User: What chemical problem does a DUF2283 domain-containing protein from Chloroflexota pose for a nanobody?

Target: MGRRWTQMKRGRFCRMRITRDLRVDALYIRFIDEPVGVITHRPSEDVAINYVPDGRVVGIEVLDASEYVFPAQERRIVVQNMEVVPA

Starting nanobody: EVQLQASGGGLVQAGGSLRLSCAASGSFFYINFAAWYRQSPGKERELVAKSLDGRIIYADSVKGRFTISNDAAKNTVDLQMNSLKPEDTAVYYCNAEVPIDPDDPDIGLNVWGQGTQVTVSS

Backbone model:
């Protein structure tokens, strides 16, 4: 009954940001800045997928990234059909 | 709805200790996945410590000095901070995943607490 009164400010799509955080050995891919009402689906301890209630993806987090995503010394990626902008 | 309240911040001399606490309220919740982040002036928010079911991750800059723990009796996630340095000065934020579906424990609401200021003087 009262849920129509609760409006959550929706996050806006940001420029996709890929962050390799060596301090905690994580990879994060962010699609939405300052999201509200985030739901996390965690298929494993090391992988989280964040959404907002309308289904848009907020981000993807991979912990222990040197085990699952990158060889220990590799920091390069191949990007196709996209323009890359420096941080 | 679940709400998180962070407390325990303050001013402390270098080498000192503080204990931050993040209390859940509003409904019952299980603390399987909780974290502390911090944000220093002019910097982006960074992960400090994360507690996963059976595993704990610390940022390299705090290893050996900070300890994250759960207190089931108080329903809190705590961060014990020892040997504090001026570079630990920041606003500290807690974050938790709160299950919302009893049939699917892998899905939860991602909730943030309000920040608590920690200032370490030299």
């Amino acid at each position: 009954m009262g849920r129509r009164w609760t409006q959550m400010k929706r996050g806006r799509f940001c420029r996709m940001r890929i962050t390799r955080d060596l301090r905690v050995d994580a990879l994060y891919i962010r699609f939405i800045d300052e999201p509200v009402g985030v739901i996390t689906h965690r298929p494993s301890e090391d992988v989280a997928i964040n959404y907002v209630p309308d289904g848009r993806v907020v981000g993807i987090e991979v912990l222990d990234a040197s085990e699952y995503v990158f060889p220990a010394q590799e920091r390069r990626i191949v990007v196709q059909n996209m323009e890359v902008v420096p941080a | 709805e679940v709400q998180l309240q962070a407390s325990g911040g303050g001013l402390v001399q270098a080498g000192g200790s503080l204990r931050l606490s993040c209390a859940a309220s509003g409904s019952f919740f299980y603390i399987n996945f909780a974290a502390w982040y911090r944000q220093s002036p002019g910097k982006e928010r960074e992960l400090v410590a994360k507690s996963l079911d059976g595993r704990i991750i610390y940022a390299d800059s705090v290893k050996g000095r900070f300890t994250i723990s759960n207190d089931a009796a108080k329903n809190t996630v705590d961060l014990q901070m020892n040997s504090l340095k001026p570079e630990d000065t920041a606003v500290y934020y807690c974050n938790a995943e709160v299950p919302i579906d009893p049939d699917d424990p892998d899905i939860g609401l991602n909730v943030w607490g309000q920040g608590t200021q920690v200032t370490v003087s030299s």

Expert: The site mixes charges of both signs with hydrophobic patches and an exposed strand edge, so a binder must satisfy all three together. The target's V38 to R42 offer backbone hydrogen bonds, V24 and L63 offer nonpolar surface, and basic R42 contrasts with acidic E45, D46, E61 and D64. All structures and binding outcomes here are predictions, not laboratory measurements. Numbering is sequential along each chain, without antibody conventions.

User: With the starting nanobody as the reference, what do L52S in CDR2 and G108W in CDR3 do?

Expert: Predicted affinity falls. L52 packs against the target's L63, and G108 pairs its backbone with the target's T40, but the mutant has no reliable pose. Serine may lose nonpolar contact, or tryptophan may crowd the strand.

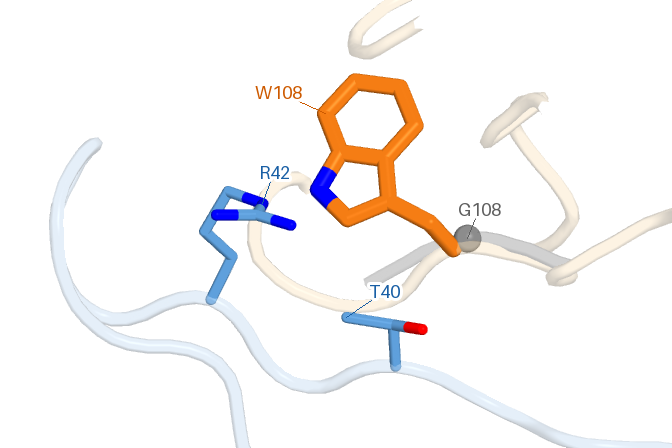
G108W beside target T40 and R42, with the old side chain gray, the new orange and target residues blue. Here and below, any dashes link polar atoms that lie close in one sampled model; a bond that most other predictions lack is treated as absent in the text.

User: What about K50P in CDR2?

Expert: Computed binding goes down sharply. K50 forms a salt bridge with the target's E61, despite lying near positive R42. The mutant cannot be placed confidently; proline removes the charge and may distort the backbone.

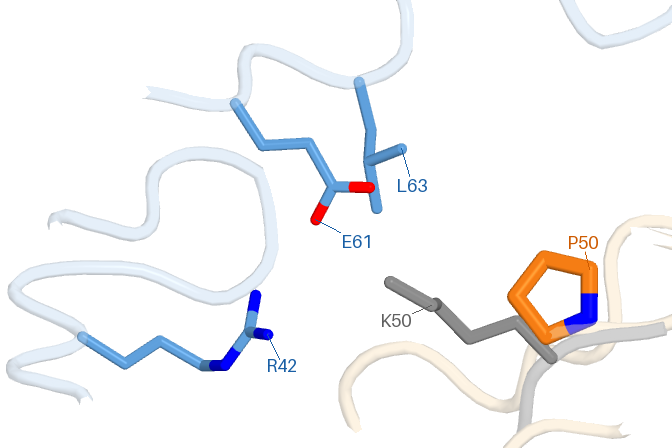
K50P laid onto the earlier pose, with target R42, E61 and L63.

User: And L52V with I57V, both in CDR2?

Expert: Predicted affinity falls. Both original side chains rest against the target's L63. No dependable pose emerges, but valine's shorter reach plausibly leaves that patch poorly covered.

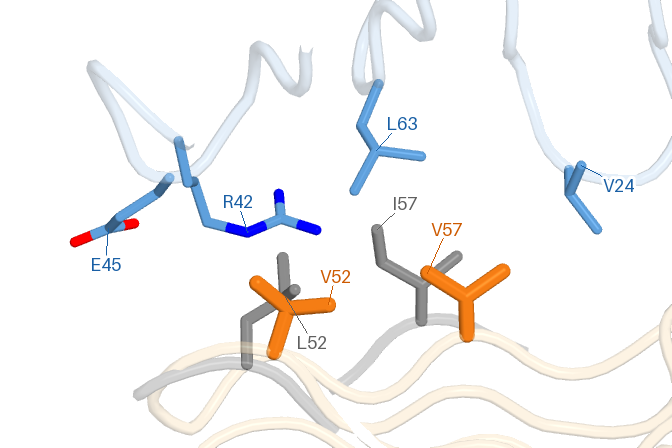
L52V and I57V with target V24, R42, E45 and L63.

User: How does L52Q with A59V fare?

Expert: Computed binding goes down a long way, leaving the pose uncertain. L52 covers the target's L63, while A59 only grazes its R23 and V24. Every mutant lacking L52 has lost ground, suggesting that leucine's shape and hydrophobicity matter, though each carries a second swap.

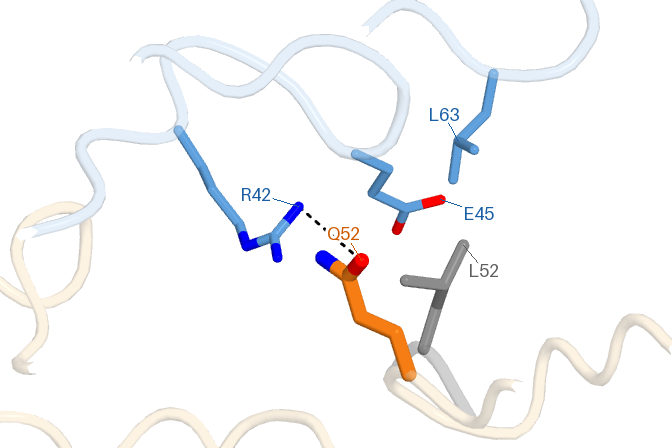
L52Q with target R42, E45 and L63.

User: What happens with E97D and L109Q in CDR3?

Expert: There is a steep fall in predicted affinity. E97 packs against the target's T40 and salt-bridges R42; L109 brushes its V38. With no trustworthy pose, I can only infer that aspartate may be too short, and glutamine could also contribute.

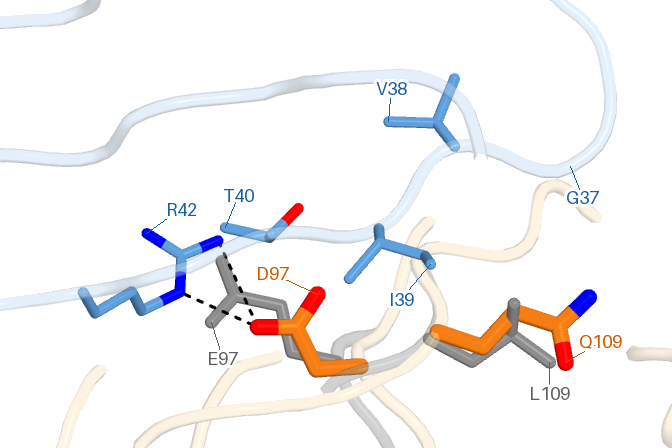
E97D and L109Q with target G37, V38, I39, T40 and R42.

User: What does D53P do in CDR2?

Expert: Computed binding stays about level. D53 hardly meets the target's E45, whereas proline packs against it. The binder's G54 gains a backbone hydrogen bond to E45, and I57 reaches the target's V24, yet these contacts bring no net benefit. The reference is unchanged.

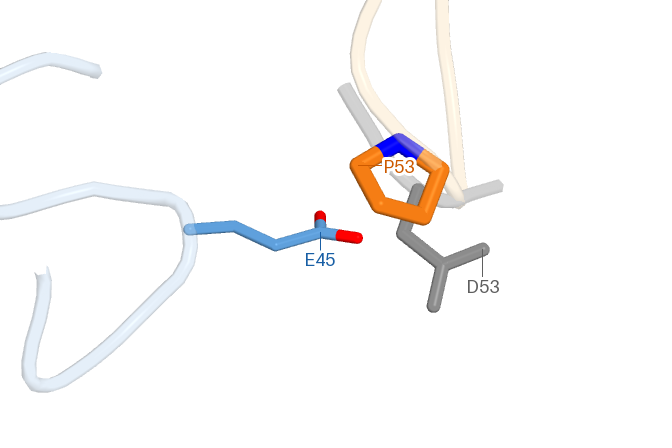
D53P beside target E45.

User: And D106S with G108L in CDR3?

Expert: Predicted affinity rises, and this mutant becomes the reference. Both positions keep their backbone bonds, 106 to the target's R42 and 108 to T40. Serine gives up aspartate's packing on R42 but hydrogen-bonds to H41, while leucine now lies against R42. The binder's K50 also gains contact with the target's L63. Covering arginine's hydrocarbon stem may help, but neither swap is isolated.

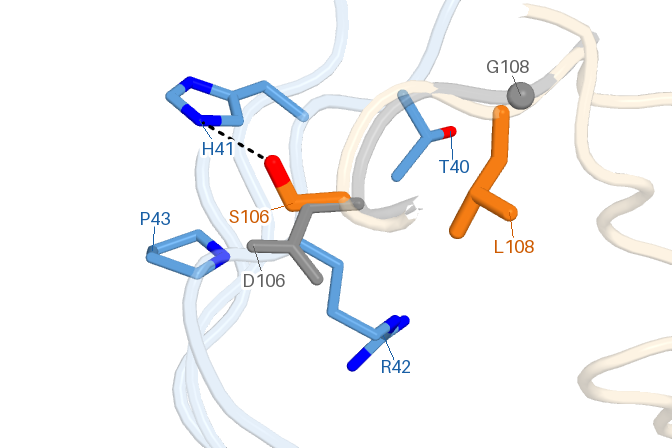
D106S and G108L with target T40, H41, R42 and P43.

User: What if S106K follows?

Expert: Computed binding barely moves, so serine stays. Lysine keeps the backbone pairing with the target's R42, trading the H41 bond for packing on R42 and a bond to P43's backbone. The binder's F33 picks up the target's E45, while K50 leaves L63. The exchanges seem to balance.

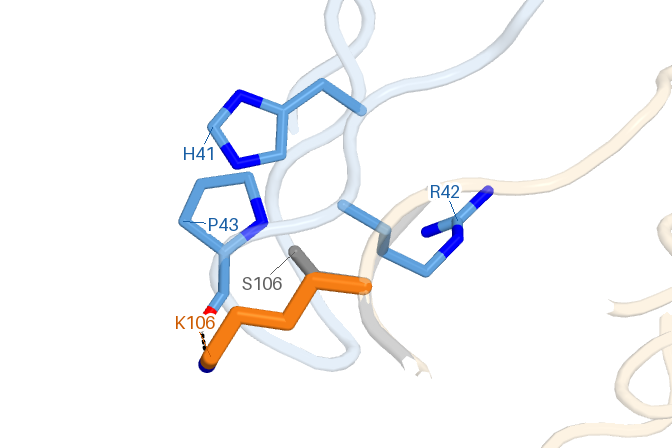
S106K with target H41, R42 and P43.

User: How about F33V in CDR1?

Expert: Computed binding goes up, making this the reference. Valine packs against the target's R42, as phenylalanine does, and the binder's K50 loses contact with L63. The contacts do not explain the gain; perhaps a smaller side chain fits more easily.

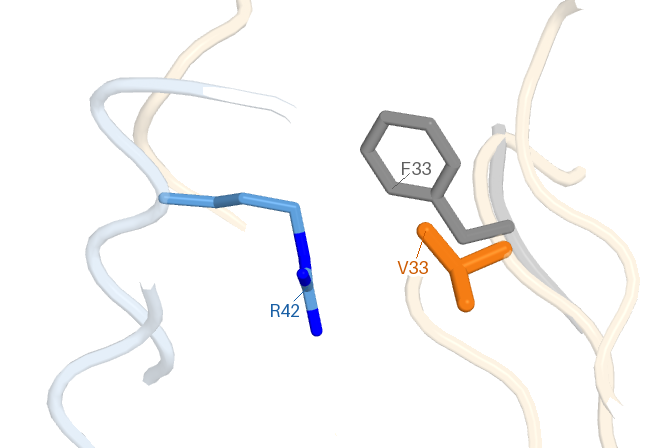
F33V beside target R42.

User: What do E97F and L108G do together?

Expert: Predicted affinity falls heavily, and no convincing pose remains. Phenylalanine cannot replace E97's salt bridge to the target's R42, and glycine removes leucine's packing on T40 and R42. Since the starting design tolerates G108, losing glutamate is the likelier main cause.

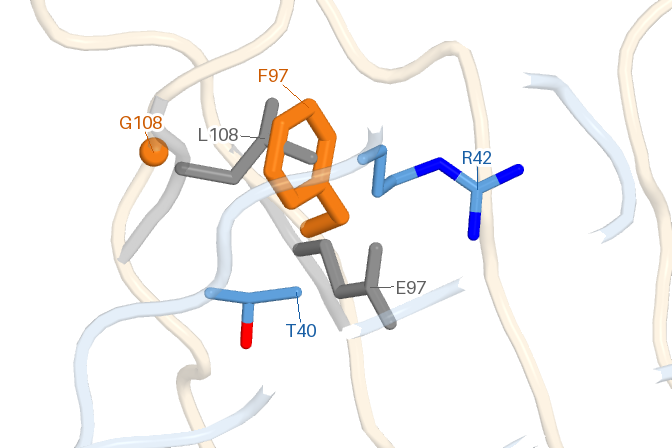
L108G and E97F with target T40 and R42.

User: And G54R in CDR2 with L108M?

Expert: Predicted affinity rises, and both swaps enter the reference. G54 scarcely reaches the target's E45; now R54 and neighboring D53 both make backbone hydrogen bonds to it. Methionine keeps the T40 backbone bond and R42 packing, though side-chain packing on T40 goes, as does the binder's V33 contact with R42. Arginine may suit this acidic loop, but it forms no salt bridge and cannot take sole credit.

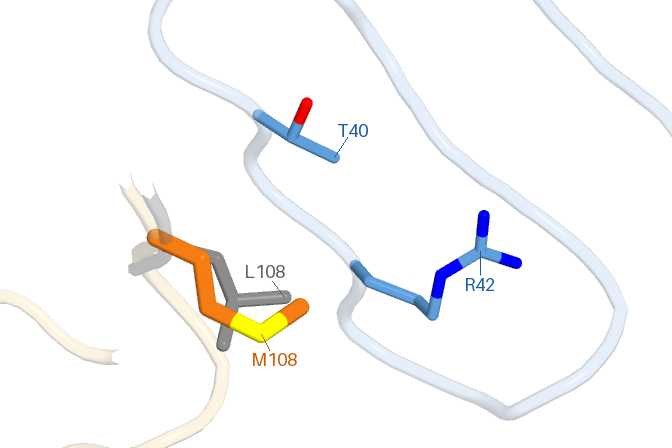
L108M with target T40 and R42.

User: How does S106K behave in this background?

Expert: Computed binding is essentially unchanged. Lysine retains serine's backbone bond to the target's R42 and adds packing and a hydrogen bond at P43. The backbone pairing probably matters more than these extras, and S106 remains.

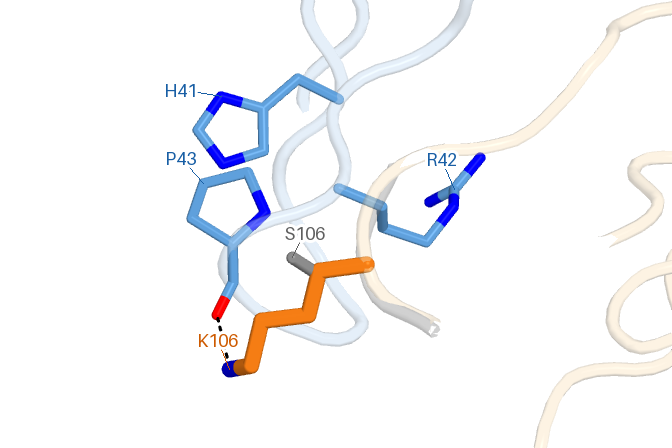
S106K with target H41, R42 and P43.

User: And S106K combined with M108L?

Expert: Predicted affinity holds steady, as does the reference. Both backbone bonds persist. Lysine packs on the target's R42 and P43, leucine favors T40 where methionine favors R42, and the binder's V33 regains R42. Leucine and methionine look interchangeable here, hinting that G54R supplies the earlier gain.

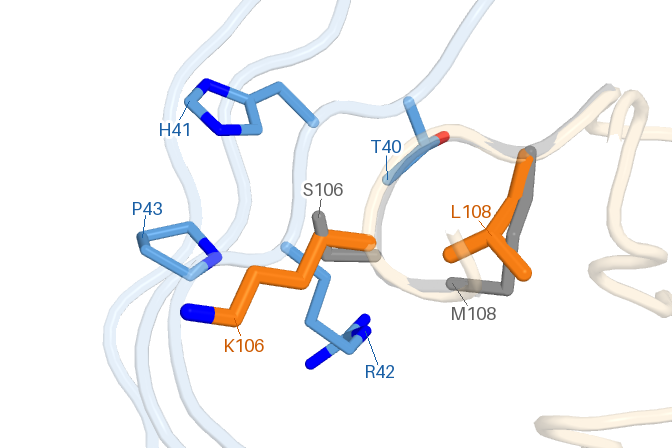
S106K and M108L with target T40, H41, R42 and P43.

User: What about R55K with I57R in CDR2?

Expert: Computed binding goes down. Position 55 trades its salt bridge with the target's D46 for one with D64 and packing on E45. R57 bridges both aspartates and still touches L63, but loses isoleucine's contact with V24; the binder's L52 gains R42. The added salt bridges may not repay placing a charge on a nonpolar patch, though R55K could share the blame.

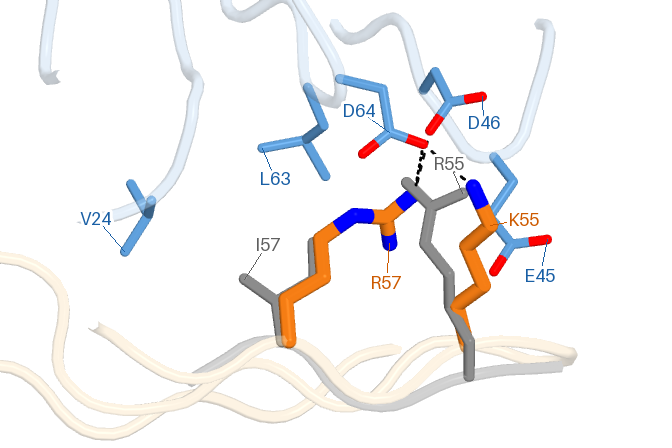
R55K and I57R with target V24, E45, D46, L63 and D64.

User: How do K50R and S106A fare?

Expert: Predicted affinity falls markedly. Arginine keeps lysine's bridge to the target's E61 and its proximity to R42, and alanine keeps the R42 backbone bond. The binder's R55 gains a bridge to D64, but L52 loses L63. Bulkier arginine may disturb that packing, although alanine's part is unresolved.

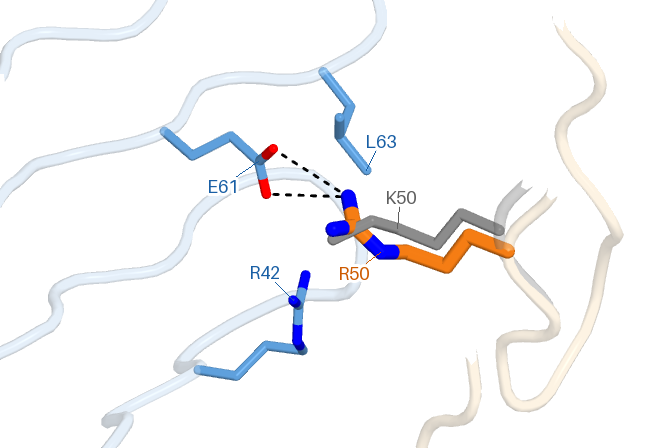
K50R with target R42, E61 and L63.

User: And D103N in CDR3?

Expert: Computed binding is much the same, so the swap is not kept. Neither residue touches the target consistently, which probably makes this charge unimportant.

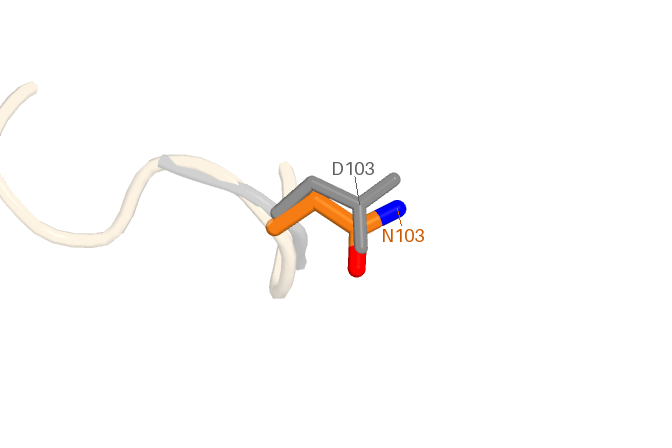
D103N, with no target residue close enough to draw.

User: Which design comes out best overall?

Expert: The reference carrying F33V, G54R, D106S and G108M. Its predicted affinity is far above the starting design's, though the modelled interface is only moderately certain.

Final nanobody: EVQLQASGGGLVQAGGSLRLSCAASGSFFYINVAAWYRQSPGKERELVAKSLDRRIIYADSVKGRFTISNDAAKNTVDLQMNSLKPEDTAVYYCNAEVPIDPDDPSIMLNVWGQGTQVTVSS

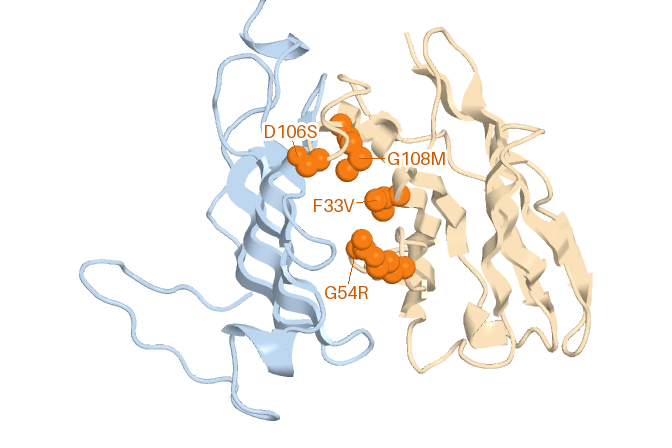
The final complex, target pale blue and binder pale orange, with side chains that differ from the start as orange spheres.

User: What does this target want from a binder?

Expert: The predictions favor CDR3 backbone pairing from binder positions 106, 108 and 110 to the target's R42, T40 and V38, with I107 against H41. Position 108 suits leucine or methionine, 106 accepts serine or lysine, and 33 prefers valine to phenylalanine.

They also favor the binder's E97 opposite R42, K50 opposite E61, hydrophobic L52 and I57 over L63, and R54 and R55 by the acidic loop. Framework residues E44, E46, L47 and D60 contact the target's R17, R23 and V24, but remain untested.

Avoid proline at 50. Judging from paired swaps, also be wary of arginine there, of shortening or neutralizing E97, and of smaller or polar side chains at 52 and 57.